# Editing a nanobody against an S1 motif protein

The target is an S1 motif domain-containing protein from Planctomycetota.

Target sequence: MIKGIQEQTGTTIEVEEDGTIYISCLGGDGHLRAREIIESITQPPEVGRIYEQAKVVSVKDFGVFVEIVPGVEGLCHISELSEGYVKNVEDVCKMGDLISVKLILIDDQGRLKLSRKAALIETKKKQKPEEK

Starting nanobody, numbered sequentially rather than by an antibody scheme: QVQLQESGGGLVQAGGSLRLSCAASGIIGIILYEAWYRQTPGKQRERIAIIIDEEHTDYVDSVKGRFTISRDDAKNTMYLQMNSLIPEDTAVYYCNLDMRRRGQRQDFWGRGTQVTVSS

All the structures and binding outcomes here are computed predictions, not measurements.

## L32N

The binder's Leu32, in the CDR1 loop, rests against the target's Phe65. Does predicted binding go down when it becomes asparagine?

No, it goes up, and L32N is carried forward. Asn32 still meets Phe65, while the neighbouring binder residue Tyr33 loses its contact with that ring. These contacts do not explain the gain.

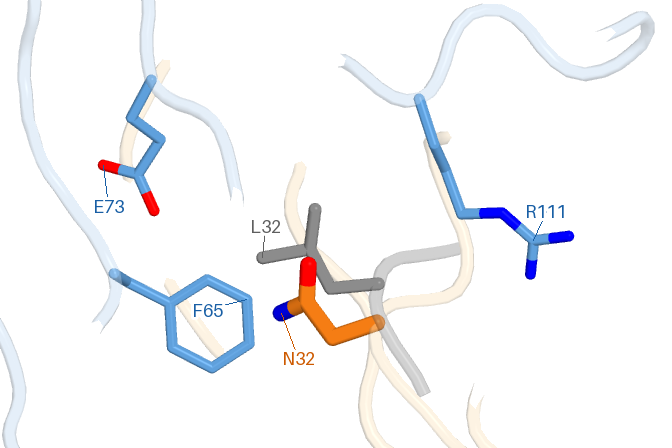
L32N, with the old side chain in gray, the new one in orange, and target residues Phe65, Glu73 and Arg111 in blue. The close-ups each come from a single predicted structure, whose polar contacts are dashed; the text follows the consensus of the predictions, so the two can differ.

## D53M

Asp53, in the binder's CDR2, lies against the target's Lys113 and forms a salt bridge with it. Does methionine here raise predicted binding?

No, it falls, so Asp53 stays. Met53 touches the target's Leu75, Arg111 and Lys113, and the binder's Glu54 gains a salt bridge to Arg111. These additions apparently cannot make up for the lost charge pair with Lys113.

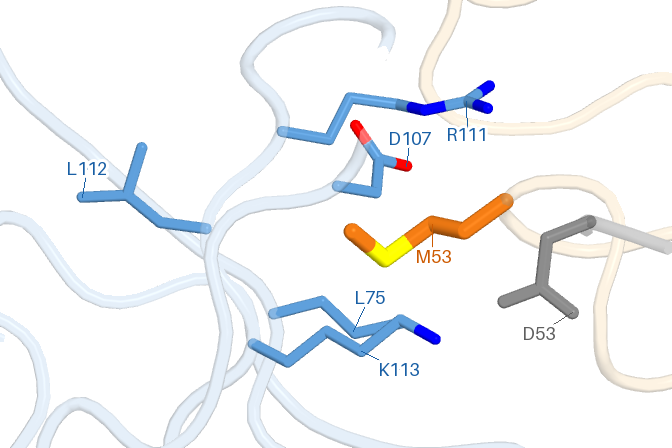
D53M near target residues Leu75, Arg111 and Lys113, with the old binder overlaid on the new pose.

## I52L

The binder's Ile52, in CDR2, contacts the target's Phe62 and makes a backbone hydrogen bond to Arg111. What is the predicted effect of leucine on binding?

Neutral, and Ile52 stays. Leu52 keeps both interactions, plausibly because it is similarly sized and hydrophobic. Some contacts lapse elsewhere, including a salt bridge from binder Arg100 to target Glu73, at no evident net cost.

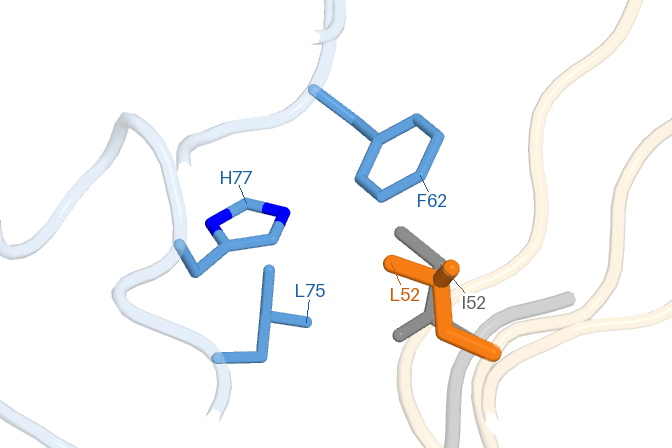
I52L beside the target's Phe62, Leu75 and His77.

## R100V

Arg100, in the binder's CDR3, leans on the target's Glu73 and pairs with its charge. Does modelled binding drop with valine in its place?

No, it stays level, and the edit is not kept. Val100 still touches Glu73, while binder residues Ile30 and Tyr33 pick up the target's Gly110 and Phe65, respectively. Either the salt bridge contributes little or the new contacts offset its loss.

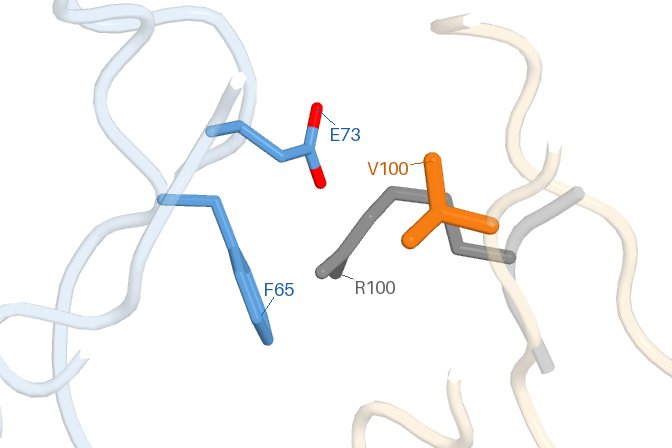
R100V beside the target's Phe65 and Glu73.

## Y33L

The ring of Tyr33, in the binder's CDR1, sits against the target's Phe62. Is binding predicted to rise with leucine there?

No, it falls sharply, and Tyr33 stays. The mutant cannot be placed reliably on the target, so its contacts are unknown. Leucine is hydrophobic but has neither ring nor hydroxyl, which suggests that greasiness alone is not enough.

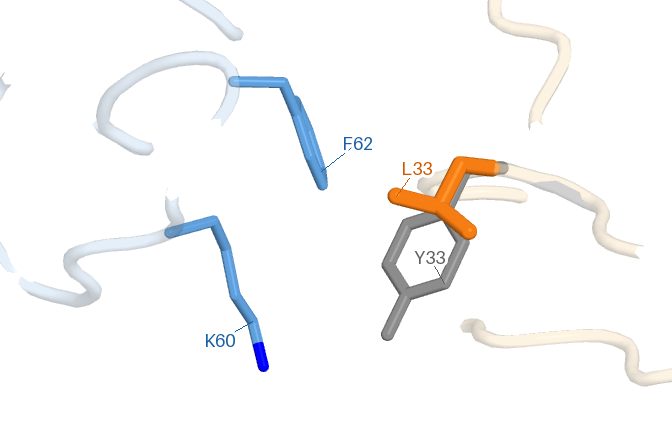
Y33L overlaid on the earlier design's pose, near target residues Lys60 and Phe62.

## Y33Q

This mutant replaces the same binder tyrosine, the partner of the target's Phe62, with polar glutamine. What is the expected effect on binding?

Strongly negative, so the edit is dropped. Again no dependable pose emerges. Glutamine can form hydrogen bonds, but like leucine it lacks a broad aromatic surface, which may be what Phe62 needs.

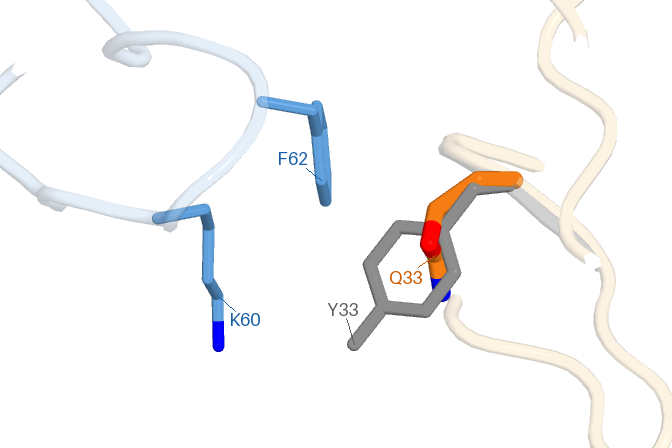
Y33Q superimposed on the earlier design's pose, with the target's Lys60 and Phe62.

## I31V

Ile31, in the binder's CDR1, makes a backbone hydrogen bond to the target's Arg111. Does shortening it to valine lower predicted binding?

No, it holds steady, and Ile31 remains. Val31 only grazes Arg111. The original contact runs through the backbone, so the extra carbon of isoleucine probably matters little.

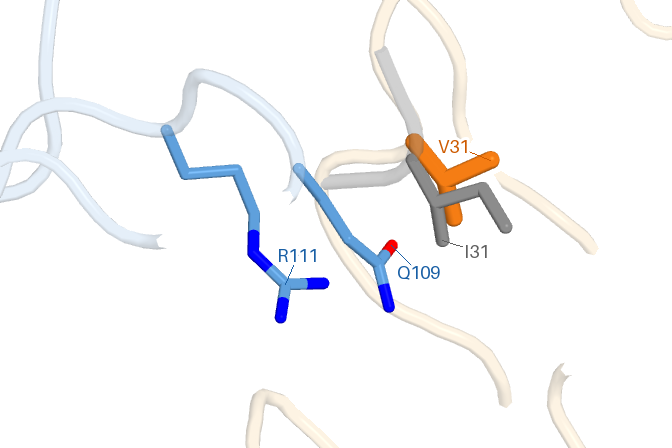
I31V beside the target's Gln109 and Arg111.

## D53W

Bulky tryptophan replaces the binder's Asp53, the salt-bridge partner of the target's Lys113. Does computed binding rise?

No, it falls, and the aspartate is retained. Trp53 lies against the target's Leu75 and Lys113 but cannot pair with the lysine's charge. Methionine and tryptophan both add nonpolar contact and both do worse, pointing to the negative charge as the useful feature.

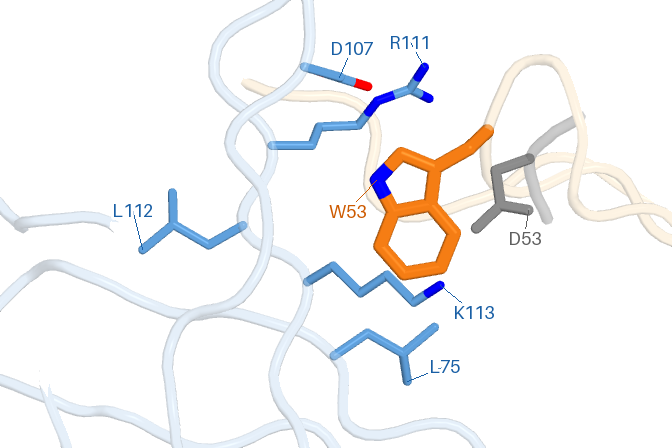
D53W among target residues Leu75, Asp107, Arg111, Leu112 and Lys113.

## N32K

In the best design so far, Asn32 touches the target's Phe65. What is the predicted effect on binding of a lysine here?

Negative, so Asn32 stays. Lys32 touches the target's Phe65 and Glu73 and hydrogen bonds to the Glu73 backbone, while binder Glu55 gains a salt bridge to target Lys113. The contacts look richer, but confining a charged lysine without a salt bridge of its own may cost more than they return.

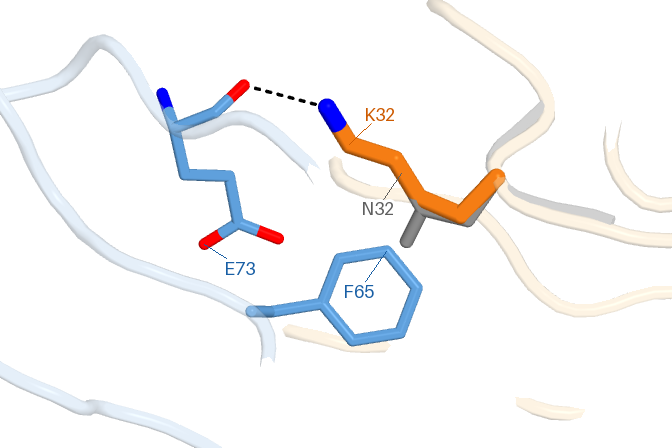
N32K near the target's Phe65 and Glu73, with the old binder overlaid on the new pose.

## D58I

Asp58, in the binder's CDR2, has no consistent contact with the target. Does predicted binding go down when it becomes isoleucine?

No, it stays level, and the edit is left behind. Ile58 just brushes the target's Phe62, probably too lightly for the added hydrophobic surface to count.

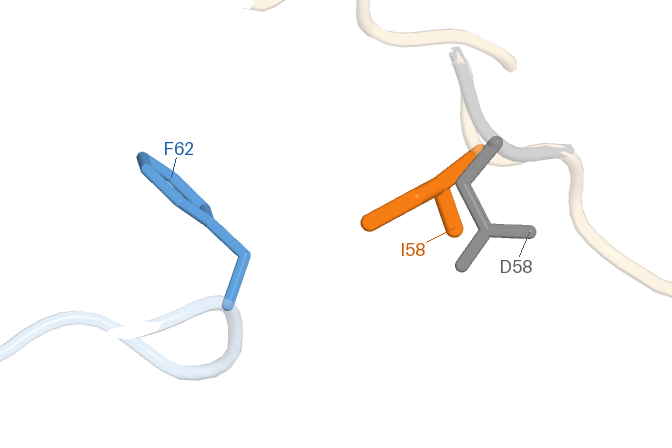
D58I near the target's Phe62, with the old binder superimposed on the new pose.

## N32M

Flexible, nonpolar methionine replaces the binder's Asn32, next to the target's Phe65. Does modelled binding rise?

No, it stays flat, and Asn32 remains. Met32 keeps the Phe65 contact, and binder residues Tyr33, Ile52 and Arg105 gain contacts with the target's Phe65, Leu75 and Ser58, respectively. Since methionine matches asparagine while leucine trails it, polarity alone cannot explain this position.

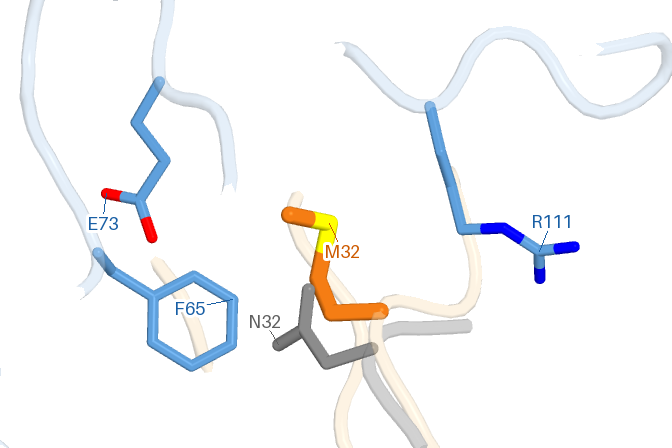
N32M beside the target's Phe65, Glu73 and Arg111.

## D98N

Asp98, in the binder's CDR3, makes no lasting contact with the target. Asparagine keeps its shape and removes its charge. What is the predicted effect on binding?

Positive, and D98N joins L32N in the best design so far. Asn98 has no stable target contact either, though the target's Phe65 gains a contact with binder Tyr33 and loses one with binder Arg105. The benefit may be indirect, through loop shape or charge, but the contacts do not settle it.

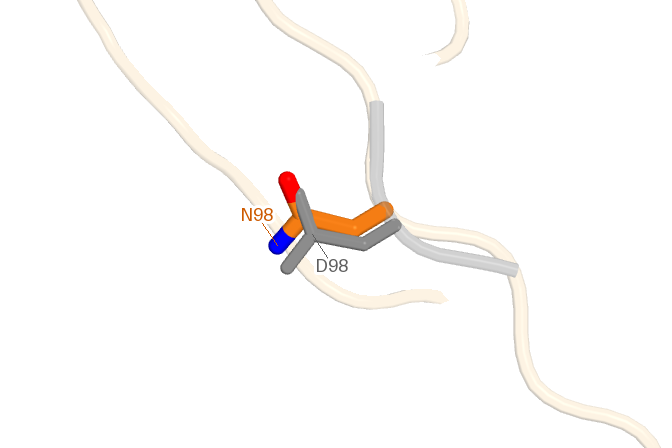
D98N, with no target residue close enough to be drawn.

## R100F

The binder's Arg100 still rests on the target's Glu73 and forms a salt bridge with it. Does predicted binding go down with uncharged phenylalanine?

No, it goes up instead, and R100F is carried forward. Phe100 lies against Glu73 without the salt bridge. Nearby contacts rearrange: binder Ile30 meets target Gly110, binder Arg105 regains target Phe65, and the backbone hydrogen bond to target Arg111 passes from binder Ile52 to Ile31. Binder contacts with the target's Lys60 and Gln109 lapse.

Valine only matches arginine in the earlier mutant, so the broad ring, more than the loss of charge, may be what helps.

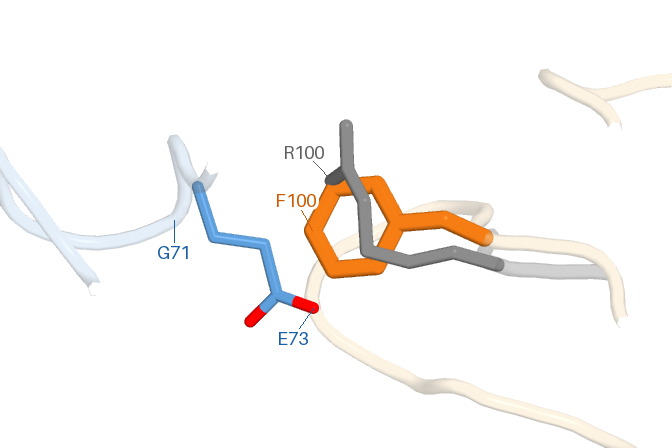
R100F beside the target's Gly71 and Glu73.

## I30T

Ile30, in the binder's CDR1, now nestles against the target's Gly110 and Arg111. Does smaller, more polar threonine raise expected binding?

No, it falls, so Ile30 stays. Thr30 keeps Arg111 but loses Gly110, although binder Phe100 gains a contact with target Gly71. Glycine leaves its backbone open to close packing, and a nonpolar side chain probably covers it better.

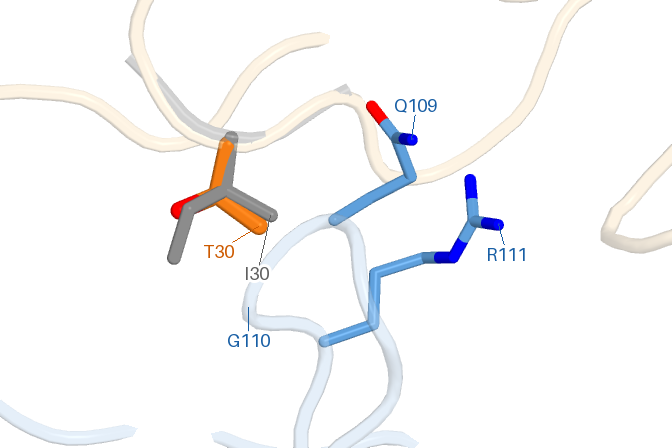
I30T beside the target's Gln109, Gly110 and Arg111.

## Y33R

In the best design so far, Tyr33 touches both Phe62 and Phe65 of the target. What is the computed effect of arginine on binding?

Strongly negative, and Tyr33 is kept. As with leucine and glutamine, there is no trustworthy pose to inspect. Nonpolar, polar and charged replacements all fare badly, suggesting that the two target phenylalanines favor an aromatic partner.

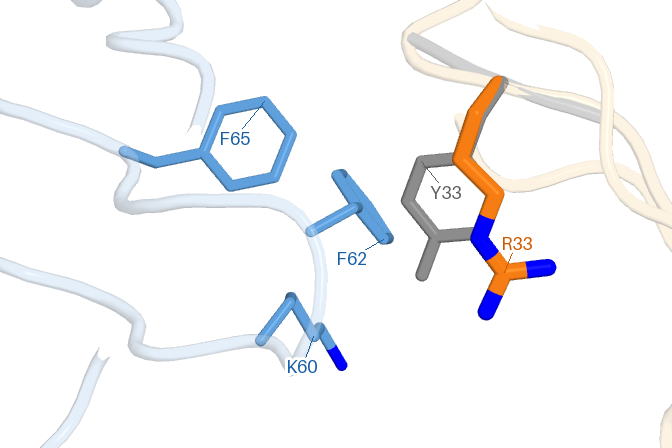
Y33R overlaid on the earlier design's pose, near target residues Lys60, Phe62 and Phe65.

## R105Y

Arg105, in the binder's CDR3, lies against the target's Phe65 and Glu73, forms a salt bridge with Glu73 and hydrogen bonds to the backbone of Val57. Does predicted binding go down with tyrosine?

Yes, a long way, and Arg105 stays. Tyr105 touches the same target residues and hydrogen bonds to Glu73, but the salt bridge and the backbone bond are gone. With phenylalanine at binder position 100, this also leaves Glu73 without a positive partner, which may explain the size of the drop.

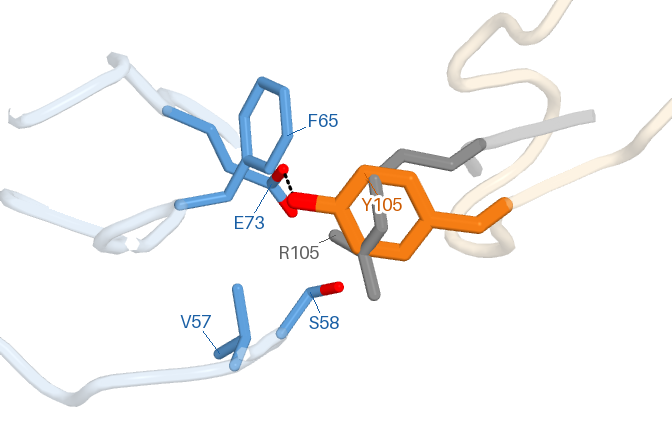
R105Y among the target's Val57, Ser58, Phe65 and Glu73.

## I30V

Valine trims one carbon from the binder's Ile30, which contacts the target's Gly110 and Arg111. Does modelled binding rise?

No, it stays flat, and Ile30 remains. Val30 keeps both contacts. Valine and threonine are nearly the same size, so threonine's penalty probably comes from its polar hydroxyl.

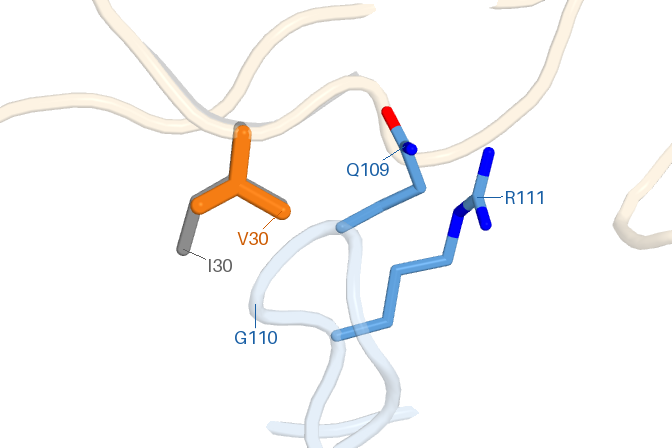
I30V beside the target's Gln109, Gly110 and Arg111.

## F100K

The binder's Phe100 rests on the target's Glu73, and lysine puts a positive charge back at this position. What is the predicted effect on binding?

Negative, so Phe100 stays. Lys100 forms a salt bridge with Glu73 and hydrogen bonds to the backbone of the target's Gly71. Even so, both lysine and arginine trail phenylalanine, perhaps because binder Arg105 already pairs with Glu73 and another charge gains too little to repay shedding its water.

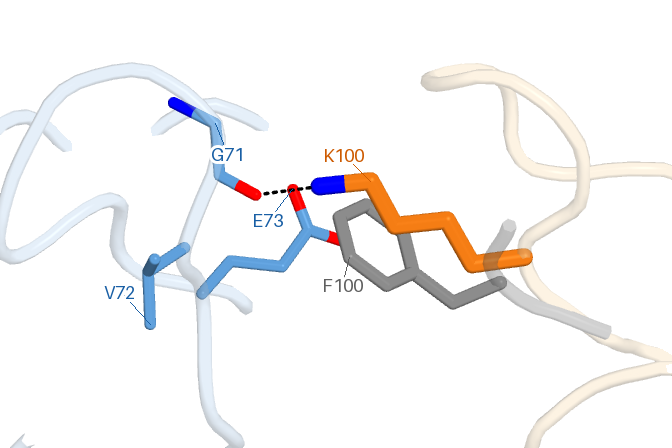
F100K beside the target's Gly71, Val72 and Glu73.

## L32N/D98N/R100F

The best design overall is L32N/D98N/R100F. It is predicted to bind far better than the starting nanobody, and its interface is modelled with confidence.

Final sequence: QVQLQESGGGLVQAGGSLRLSCAASGIIGIINYEAWYRQTPGKQRERIAIIIDEEHTDYVDSVKGRFTISRDDAKNTMYLQMNSLIPEDTAVYYCNLNMFRRGQRQDFWGRGTQVTVSS

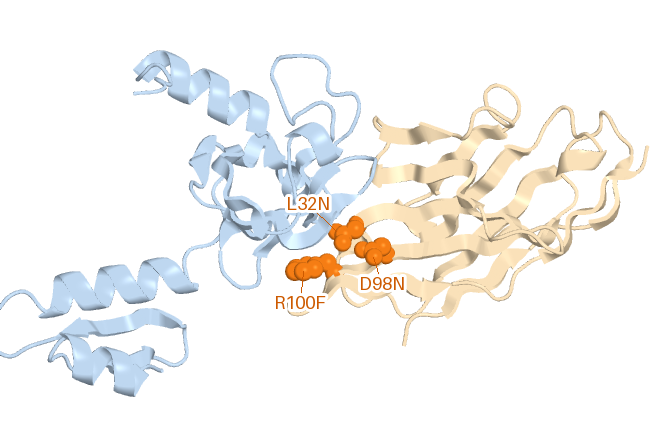
The whole final complex, with the target in pale blue, the binder in pale orange and the side chains that differ from the start as orange spheres.

## What this target wants from a binder

The predictions favor a binder anchored by Tyr33 and Arg105. Tyr33 offers an aromatic ring to the target's Phe62 and Phe65, while Arg105 supplies a charge for the target's Glu73 and a hydrogen bond for its Val57 backbone. In support, they favor an acidic residue at binder position 53, facing target Lys113, and nonpolar isoleucine or valine at position 30, over target Gly110 and Arg111.

At binder position 100, phenylalanine is preferred to a positive charge. Position 32 does best with asparagine or methionine, and position 98 does better with asparagine than aspartate, for reasons the contacts leave open. Positions 31, 52 and 58 each tolerate the one edit tried.

The predictions argue most strongly against removing the ring at binder position 33 or the arginine at 105. They also disfavor bulky hydrophobic residues at 53, threonine at 30, and lysine at 32 or 100. Extra contacts alone are a poor guide here, since several mutants gain them and are still predicted to bind worse.